Target, a DUF7344 domain-containing protein from Haladaptatus: MSHCEWHDKSAQLDAVFHVLSSAYRRRILFELKAGRLRVSEASRRLAAEYGDDRDRIELALYTIHLPKLDDLEFIEWHSDSDEIRRGAQFEEVRLVLDGLN

Starting nanobody, numbered sequentially: QVQLQESGGGLVQAGGSLRLSCAASGSTISNKPLGWYRQAPGKQRELVAAITNKGSPSYANSVKGRFTISRDNAANTVYLQMNSLKPEDTAVYYCNVLTEETVHFGPPYWGQGTQVTVSS

This is the structural model for those sequences.
Amino acid sequence: MSHCEWHDKSAQLDAVFHVLSSAYRRRILFELKAGRLRVSEASRRLAAEYGDDRDRIELALYTIHLPKLDDLEFIEWHSDSDEIRRGAQFEEVRLVLDGLN
Amino acid sequence: QVQLQESGGGLVQAGGSLRLSCAASGSTISNKPLGWYRQAPGKQRELVAAITNKGSPSYANSVKGRFTISRDNAANTVYLQMNSLKPEDTAVYYCNVLTEETVHFGPPYWGQGTQVTVSS
């Protein structure tokens, strides 16, 4: 394995562990195993599960969590329909997420 | 280290408008999401508007349709346009960079903020 390939794999693994460090991001990725998800439904479920304010959760999803996941292609965030779908790299993060259980 | 200064507050009649500014210095905010918080007397601070580094805005339900957050990266500044103001909007308004920690727990430090007072 070349030095460049080792560095690329390390950076990808760092990205996966970073996104999985958040309970909110883990829950979203878990829900996506069953299919697409609306942001309004994700925020509702997170509010019910963690007892947090729904408006604050939605703001956090829109400004921090969804952009992180979308930038890494773990999800596709369709802002016009406010829908979240599996991204091109979803399987990379799903495999690690499943190993945490 | 980025330093943020809020301005633009004041006294306004209900139904009026104000534009708040959040000027950054010390480093660029062009790659950072920012948010506006407010704290009314006797209440907890709340995040009311946020904008991603790419300029996508989001709002708390209490201000949707009345407030508009925007950014001018060349000026290293974020704005909050507040229209159709209500007495319930009376608060000190603060801006800050949004991180995973600050969006959930609030920043560890706050500036002086800018007072908005809406009279009936």

All structures and outcomes here were computed by a model; none was measured in an assay.

## Step 1: positions 31 and 56

Aspartate in place of Asn31 (CDR1), with phenylalanine in place of Ser56 (CDR2), seemed to enhance predicted affinity. Position 31 made no steady contact either way. Ser56 had made none, but Phe56 lay against target Tyr62, Trp77 and Ser79, a largely aromatic patch that plausibly suited its ring. This variant became the template.

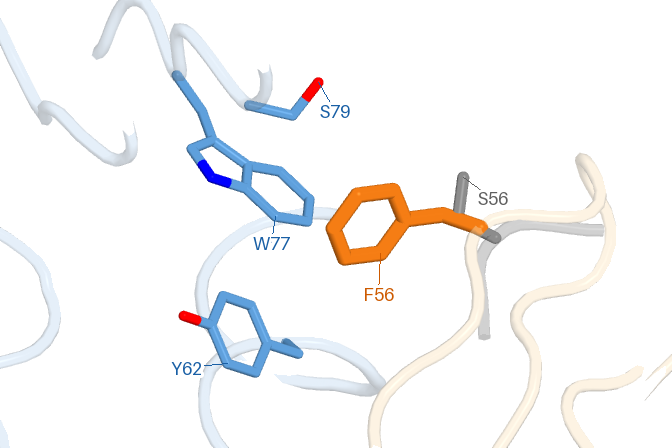
Phenylalanine in place of Ser56 near Tyr62, Trp77 and Ser79, with the old side chain gray, the new one orange and target residues blue. Only one of the repeated predictions is pictured each time, with dashes for its possible hydrogen bonds; the description keeps to bonds found in a majority of the models.

## Step 2: positions 58 and 99

Applied to the template, threonine in place of Ser58 (CDR2) and alanine in place of Thr99 (CDR3) strongly disfavored predicted binding. Thr58 kept serine's contact with target Tyr62 and added Leu59, while position 99 still only grazed Ile64. Binder Glu100 gained a salt bridge to target Lys68, but framework Asn61 lost its backbone hydrogen bond to target Asp55. The extra methyl at 58 may have nudged the nanobody aside.

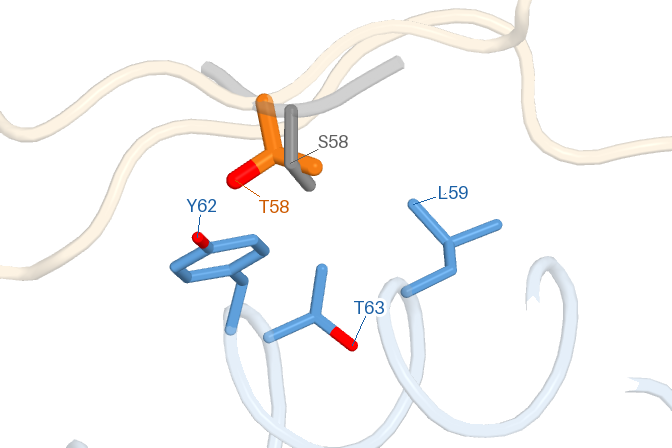
Threonine in place of Ser58, near target Leu59, Tyr62 and Thr63.

## Step 3: positions 32 and 103

Tyrosine in place of Lys32 (CDR1), with isoleucine in place of Val103 (CDR3), was a predicted improvement. Neither residue at 32 held a steady contact. Val103 had touched target Ala60 and Ile64; the longer Ile103 met Ala60 and Thr63, perhaps fitting that helix face better. Binder Ser58 gained a hydrogen bond to Thr63, while binder His104 lost one to target His65. Both mutations entered the template.

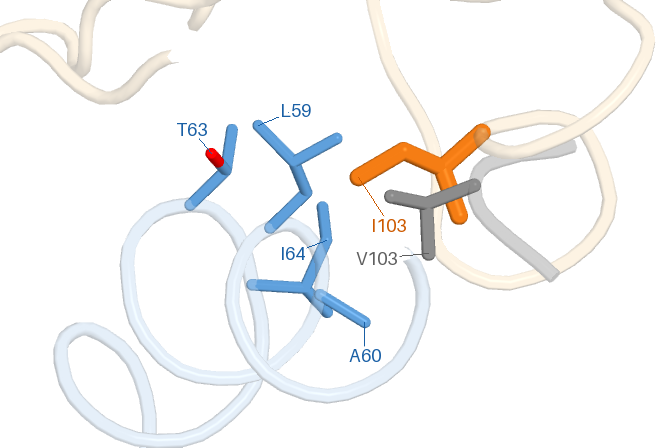
Isoleucine in place of Val103, near target Ala60, Thr63 and Ile64.

## Step 4: positions 58 and 104

The modelled effect of methionine in place of Ser58 and aspartate in place of His104 (CDR3) was strongly negative. Asp104 turned simple packing against target Arg56 into a salt bridge. Met58 reached target Leu59 but had no hydroxyl for Thr63, and binder Asn61 lost its backbone bond. The new charge pair apparently could not compensate.

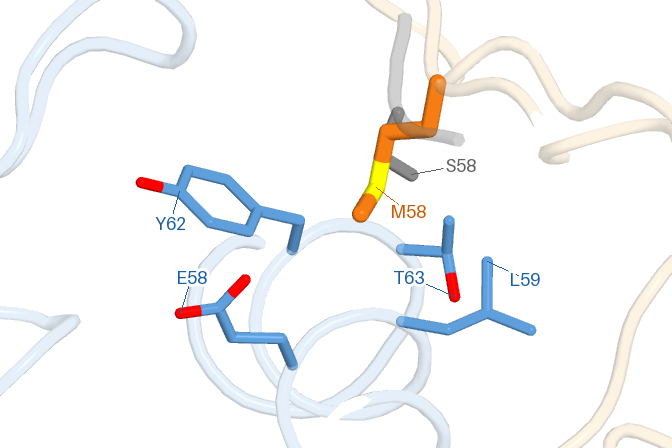
Methionine in place of Ser58, near target Leu59, Tyr62 and Thr63.

## Step 5: positions 58 and 100

Proline in place of both Ser58 and Glu100 (CDR3) seemed to diminish predicted affinity sharply. No reliable complex emerged. Glu100 had formed a salt bridge with target Arg25 and rested against Ile64 and His65. Proline could supply neither that charge nor the Ser58 hydroxyl, and may also have strained the backbone.

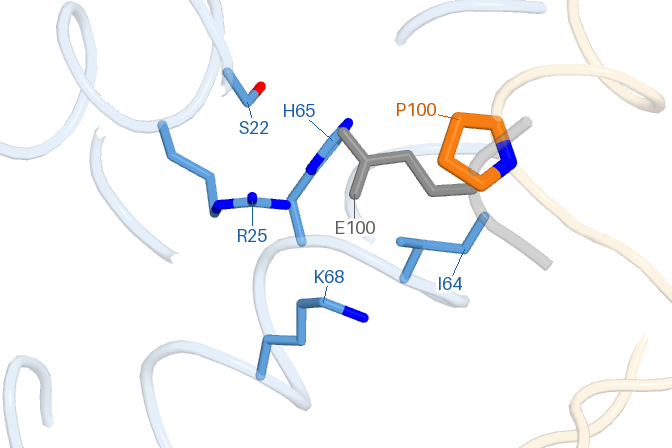
Proline in place of Glu100, near target Arg25, Ile64 and His65.

## Step 6: positions 53 and 56

Glutamate in place of Asn53 (CDR2) and arginine in place of Phe56 disfavored binding in the model. Position 53 stayed clear of the target. The binder's new arginine kept target Trp77 but lost Tyr62 and Ser79, suggesting that a flexible, charged chain covered this patch less well than a ring.

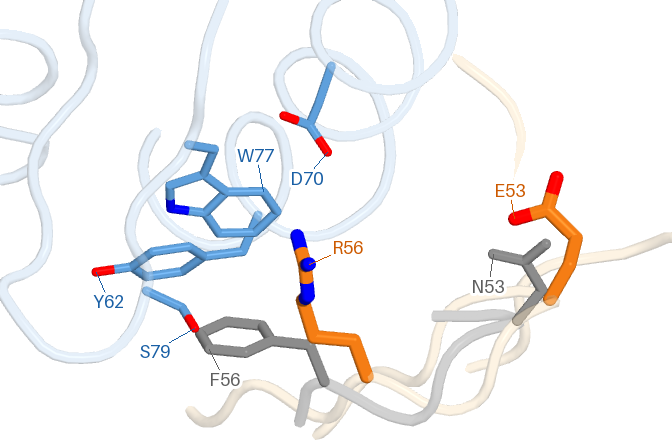
Arginine in place of Phe56 and glutamate in place of Asn53, with target Tyr62, Trp77 and Ser79.

## Step 7: positions 33 and 52

Tyrosine in place of Pro33 (CDR1), with valine in place of Thr52 (CDR2), was predicted to be a major setback. Both original residues had touched target Thr63, and the variant could not be placed with confidence. The bulky ring or the loss of threonine's hydroxyl could have been responsible.

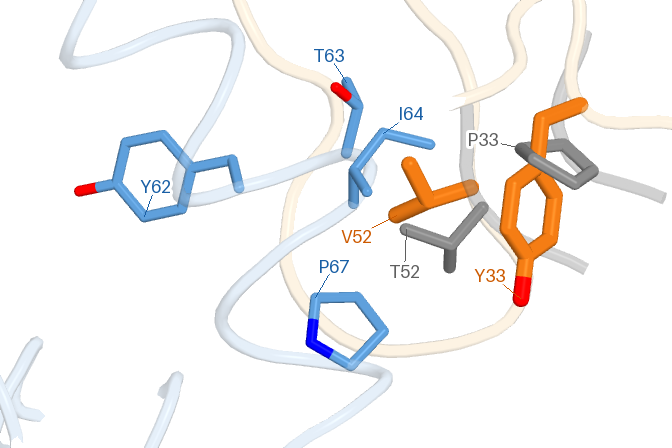
Valine in place of Thr52 and tyrosine in place of Pro33, near target Tyr62, Thr63 and Pro67.

## Step 8: positions 59 and 98

The computed effect of arginine in place of Tyr59 (CDR2) and histidine in place of Leu98 (CDR3) was strongly negative. The binding mode became uncertain. Binder Tyr59 had only brushed target Asp55 and Leu59, whereas Leu98 had sat against Thr63, where a polar ring may have fitted poorly.

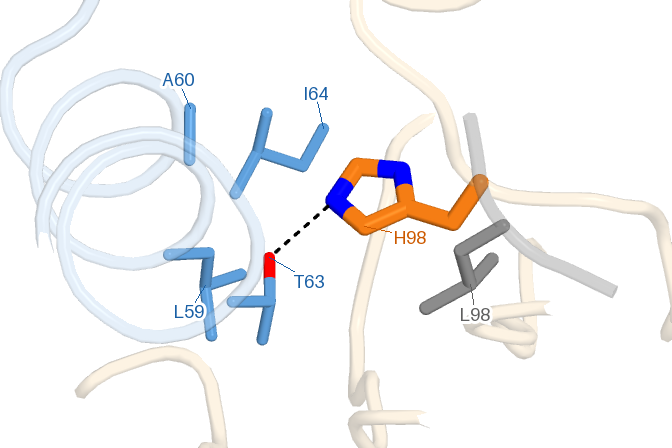
Histidine in place of Leu98, near target Ala60, Thr63 and Ile64.

## Step 9: positions 54 and 58

Isoleucine in place of both Lys54 (CDR2) and Ser58 seemed to reduce predicted affinity greatly. Ile54 gave up lysine's salt bridge to target Asp71 and found no replacement. Ile58 kept target Tyr62 but could not hydrogen-bond to Thr63, and binder Asn61 lost both hydrogen bonds to Asp55. New CDR3 contacts apparently did not offset these polar losses.

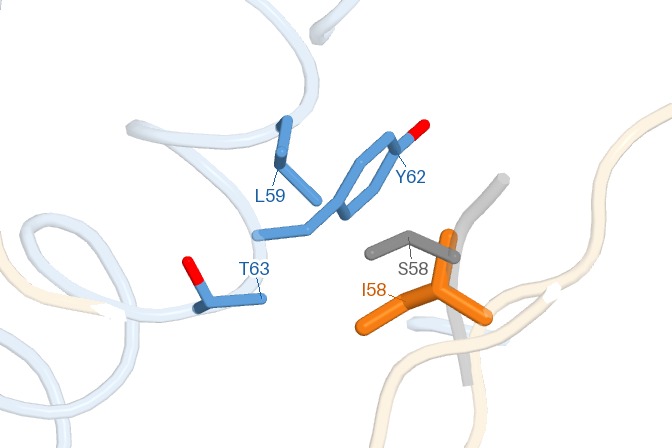
Isoleucine in place of Ser58, near target Leu59, Tyr62 and Thr63.

## Step 10: positions 99 and 100

Applied to the template, serine in place of Thr99 and tyrosine in place of Glu100 heavily disfavored modelled binding. The model found no convincing arrangement. Since Thr99 had been peripheral, losing the negative charge opposite target Arg25 was the likelier cause.

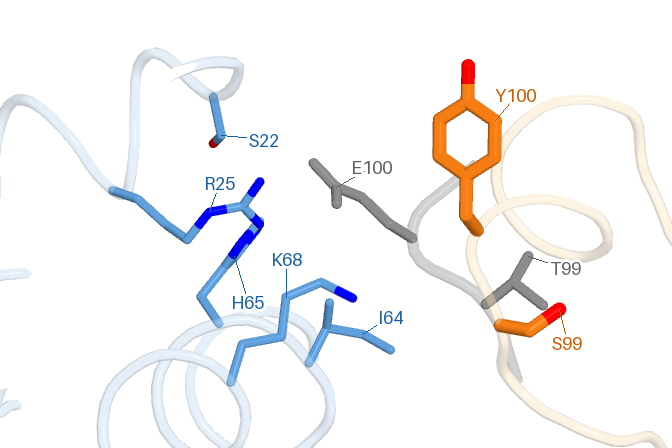
Tyrosine in place of Glu100 and serine in place of Thr99, laid onto the template's pose near target Arg25, Ile64 and His65.

## Step 11: positions 33 and 59

Lysine in place of Pro33, with leucine in place of Tyr59, was likely a wash for predicted binding. Lys33 retained proline's contact with target Thr63, hydrogen-bonded to its backbone and reached Ile64. Binder position 59 remained marginal. The added contacts brought no evident gain, and the template was kept.

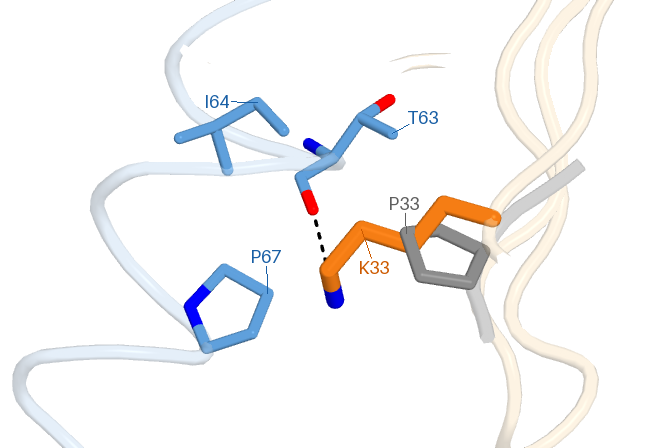
Lysine in place of Pro33, near target Thr63, Ile64 and Pro67.

## Step 12: positions 52 and 98

The predicted effect of glycine in place of both Thr52 and Leu98 was severely negative. No dependable pose remained. Two side chains that had met target Thr63 were gone, probably leaving a gap and loosening both loops.

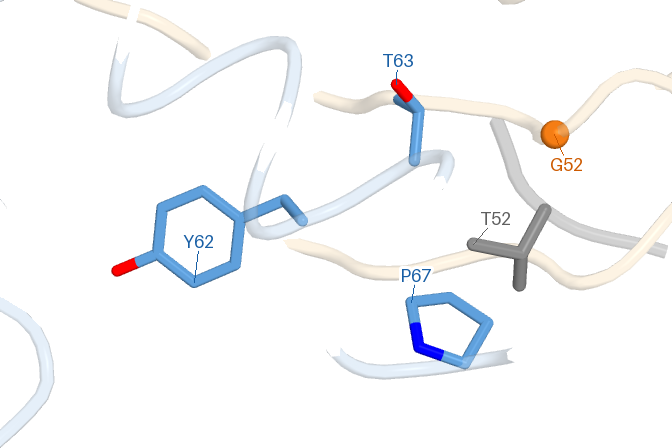
Glycine in place of Thr52, near target Tyr62, Thr63 and Pro67.

## Step 13: positions 52 and 100

Isoleucine in place of Thr52 and aspartate in place of Glu100 seemed to weaken predicted affinity drastically. The complex could not be modelled confidently. Aspartate kept the charge but may have been too short for target Arg25; alternatively, isoleucine may have suited the site beside Thr63 less well than a small, polar threonine.

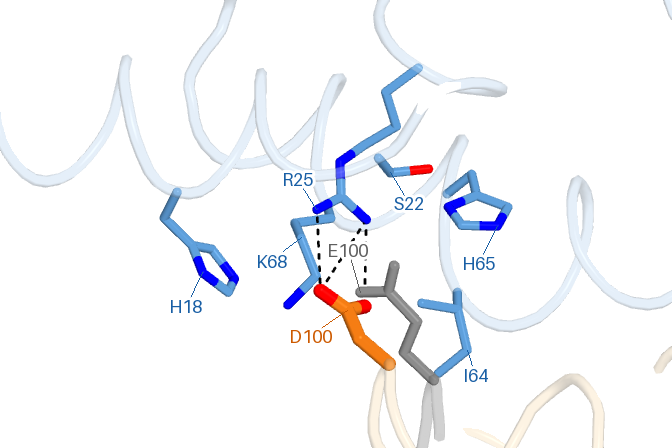
Aspartate in place of Glu100, near target Arg25, His65 and Lys68.

## Step 14: positions 56 and 105

Tyrosine in place of Phe56 and glutamate in place of Phe105 (CDR3) disfavored computed binding. Glu105 formed a salt bridge with target Arg56, which phenylalanine had only skimmed. Binder Tyr56 kept target Ser79 but lost Tyr62 and Trp77, perhaps because its hydroxyl displaced the ring. The binder's Ser58 hydrogen bond and Asn61 backbone bond also disappeared.

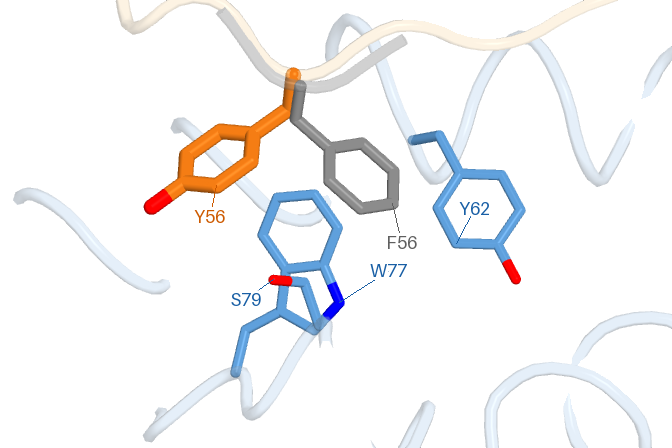
Tyrosine in place of Phe56, near target Tyr62, Trp77 and Ser79.

## Step 15: positions 53 and 57

Aspartate in place of Asn53, with glycine in place of Pro57 (CDR2), was an improvement in the prediction. Neither position steadily touched the target before or after. Binder Asn61 even lost its side-chain hydrogen bond to Asp55, and Leu98 left Thr63, so the contacts did not explain the gain. Glycine may have let the loop relax. This pair joined the template.

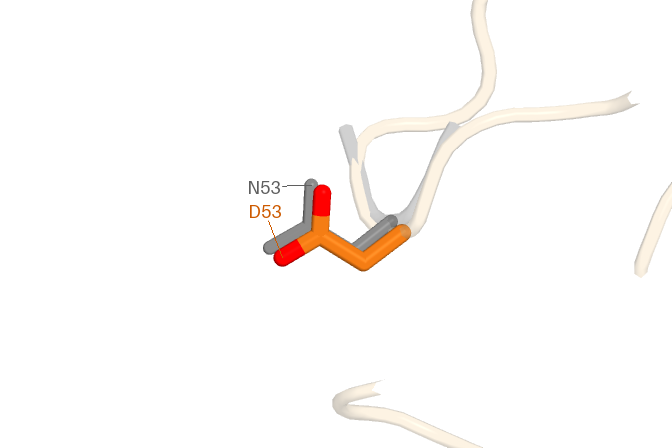
Aspartate in place of Asn53, with no target residue close enough to be drawn.

## Step 16: positions 58 and 105

The modelled effect of histidine in place of Ser58 and aspartate in place of Phe105 was negative. His58 kept target Tyr62 but lost the hydrogen bond to Thr63, while binder Phe56, possibly crowded, slipped off Tyr62 and Trp77. Asp105 only grazed target Arg56, against which Phe105 had by then packed.

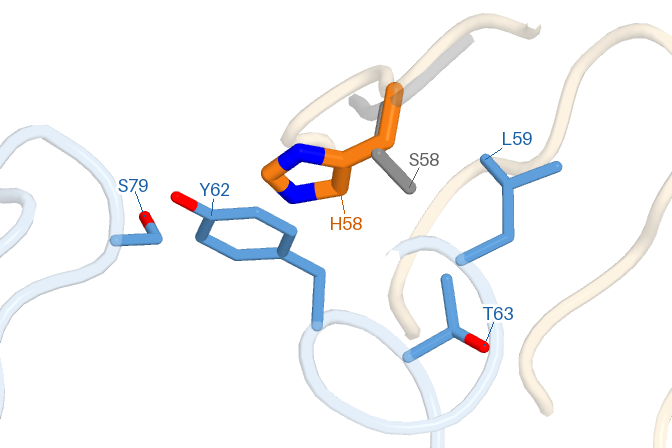
Histidine in place of Ser58, near target Leu59, Tyr62 and Thr63.

## The final design

The best design came from step 15 and carried Asp31, Tyr32, Asp53, Phe56, Gly57 and Ile103. Its interface was confidently modelled, and its predicted binding was far better than the starting nanobody's.

Final sequence: QVQLQESGGGLVQAGGSLRLSCAASGSTISDYPLGWYRQAPGKQRELVAAITDKGFGSYANSVKGRFTISRDNAANTVYLQMNSLKPEDTAVYYCNVLTEETIHFGPPYWGQGTQVTVSS

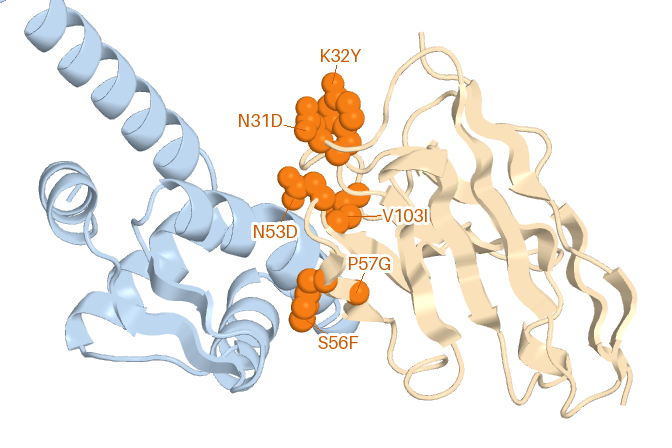
The final complex, with the target pale blue, the binder pale orange and side chains differing from the start as orange spheres.

## What the predictions favored

Mutations came in pairs, so each single-residue preference was an inference. The interface centered on the target helix bearing Thr63, which was surrounded by binder Pro33, Ala50, Thr52, Ser58 and Ile103. The predictions favored a small hydroxyl side chain at 58, threonine at 52 and an aliphatic residue at 103, while position 33 tolerated lysine. Phenylalanine at 56 suited target Tyr62 and Trp77 better than arginine or tyrosine.

Around this core, the predictions favored lysine at 54 for target Asp71 and glutamate at 100 for target Arg25. Framework Leu47 met target Leu59, the backbone of framework Asn61 held target Asp55, and His104 and Phe105 rested on target Arg56.

The changes to avoid were enlarging Ser58 and replacing Thr52, Leu98 or Glu100, since every such variant fared worse. Acidic residues at 104 or 105 never appeared in a better design, even when they formed a salt bridge with target Arg56.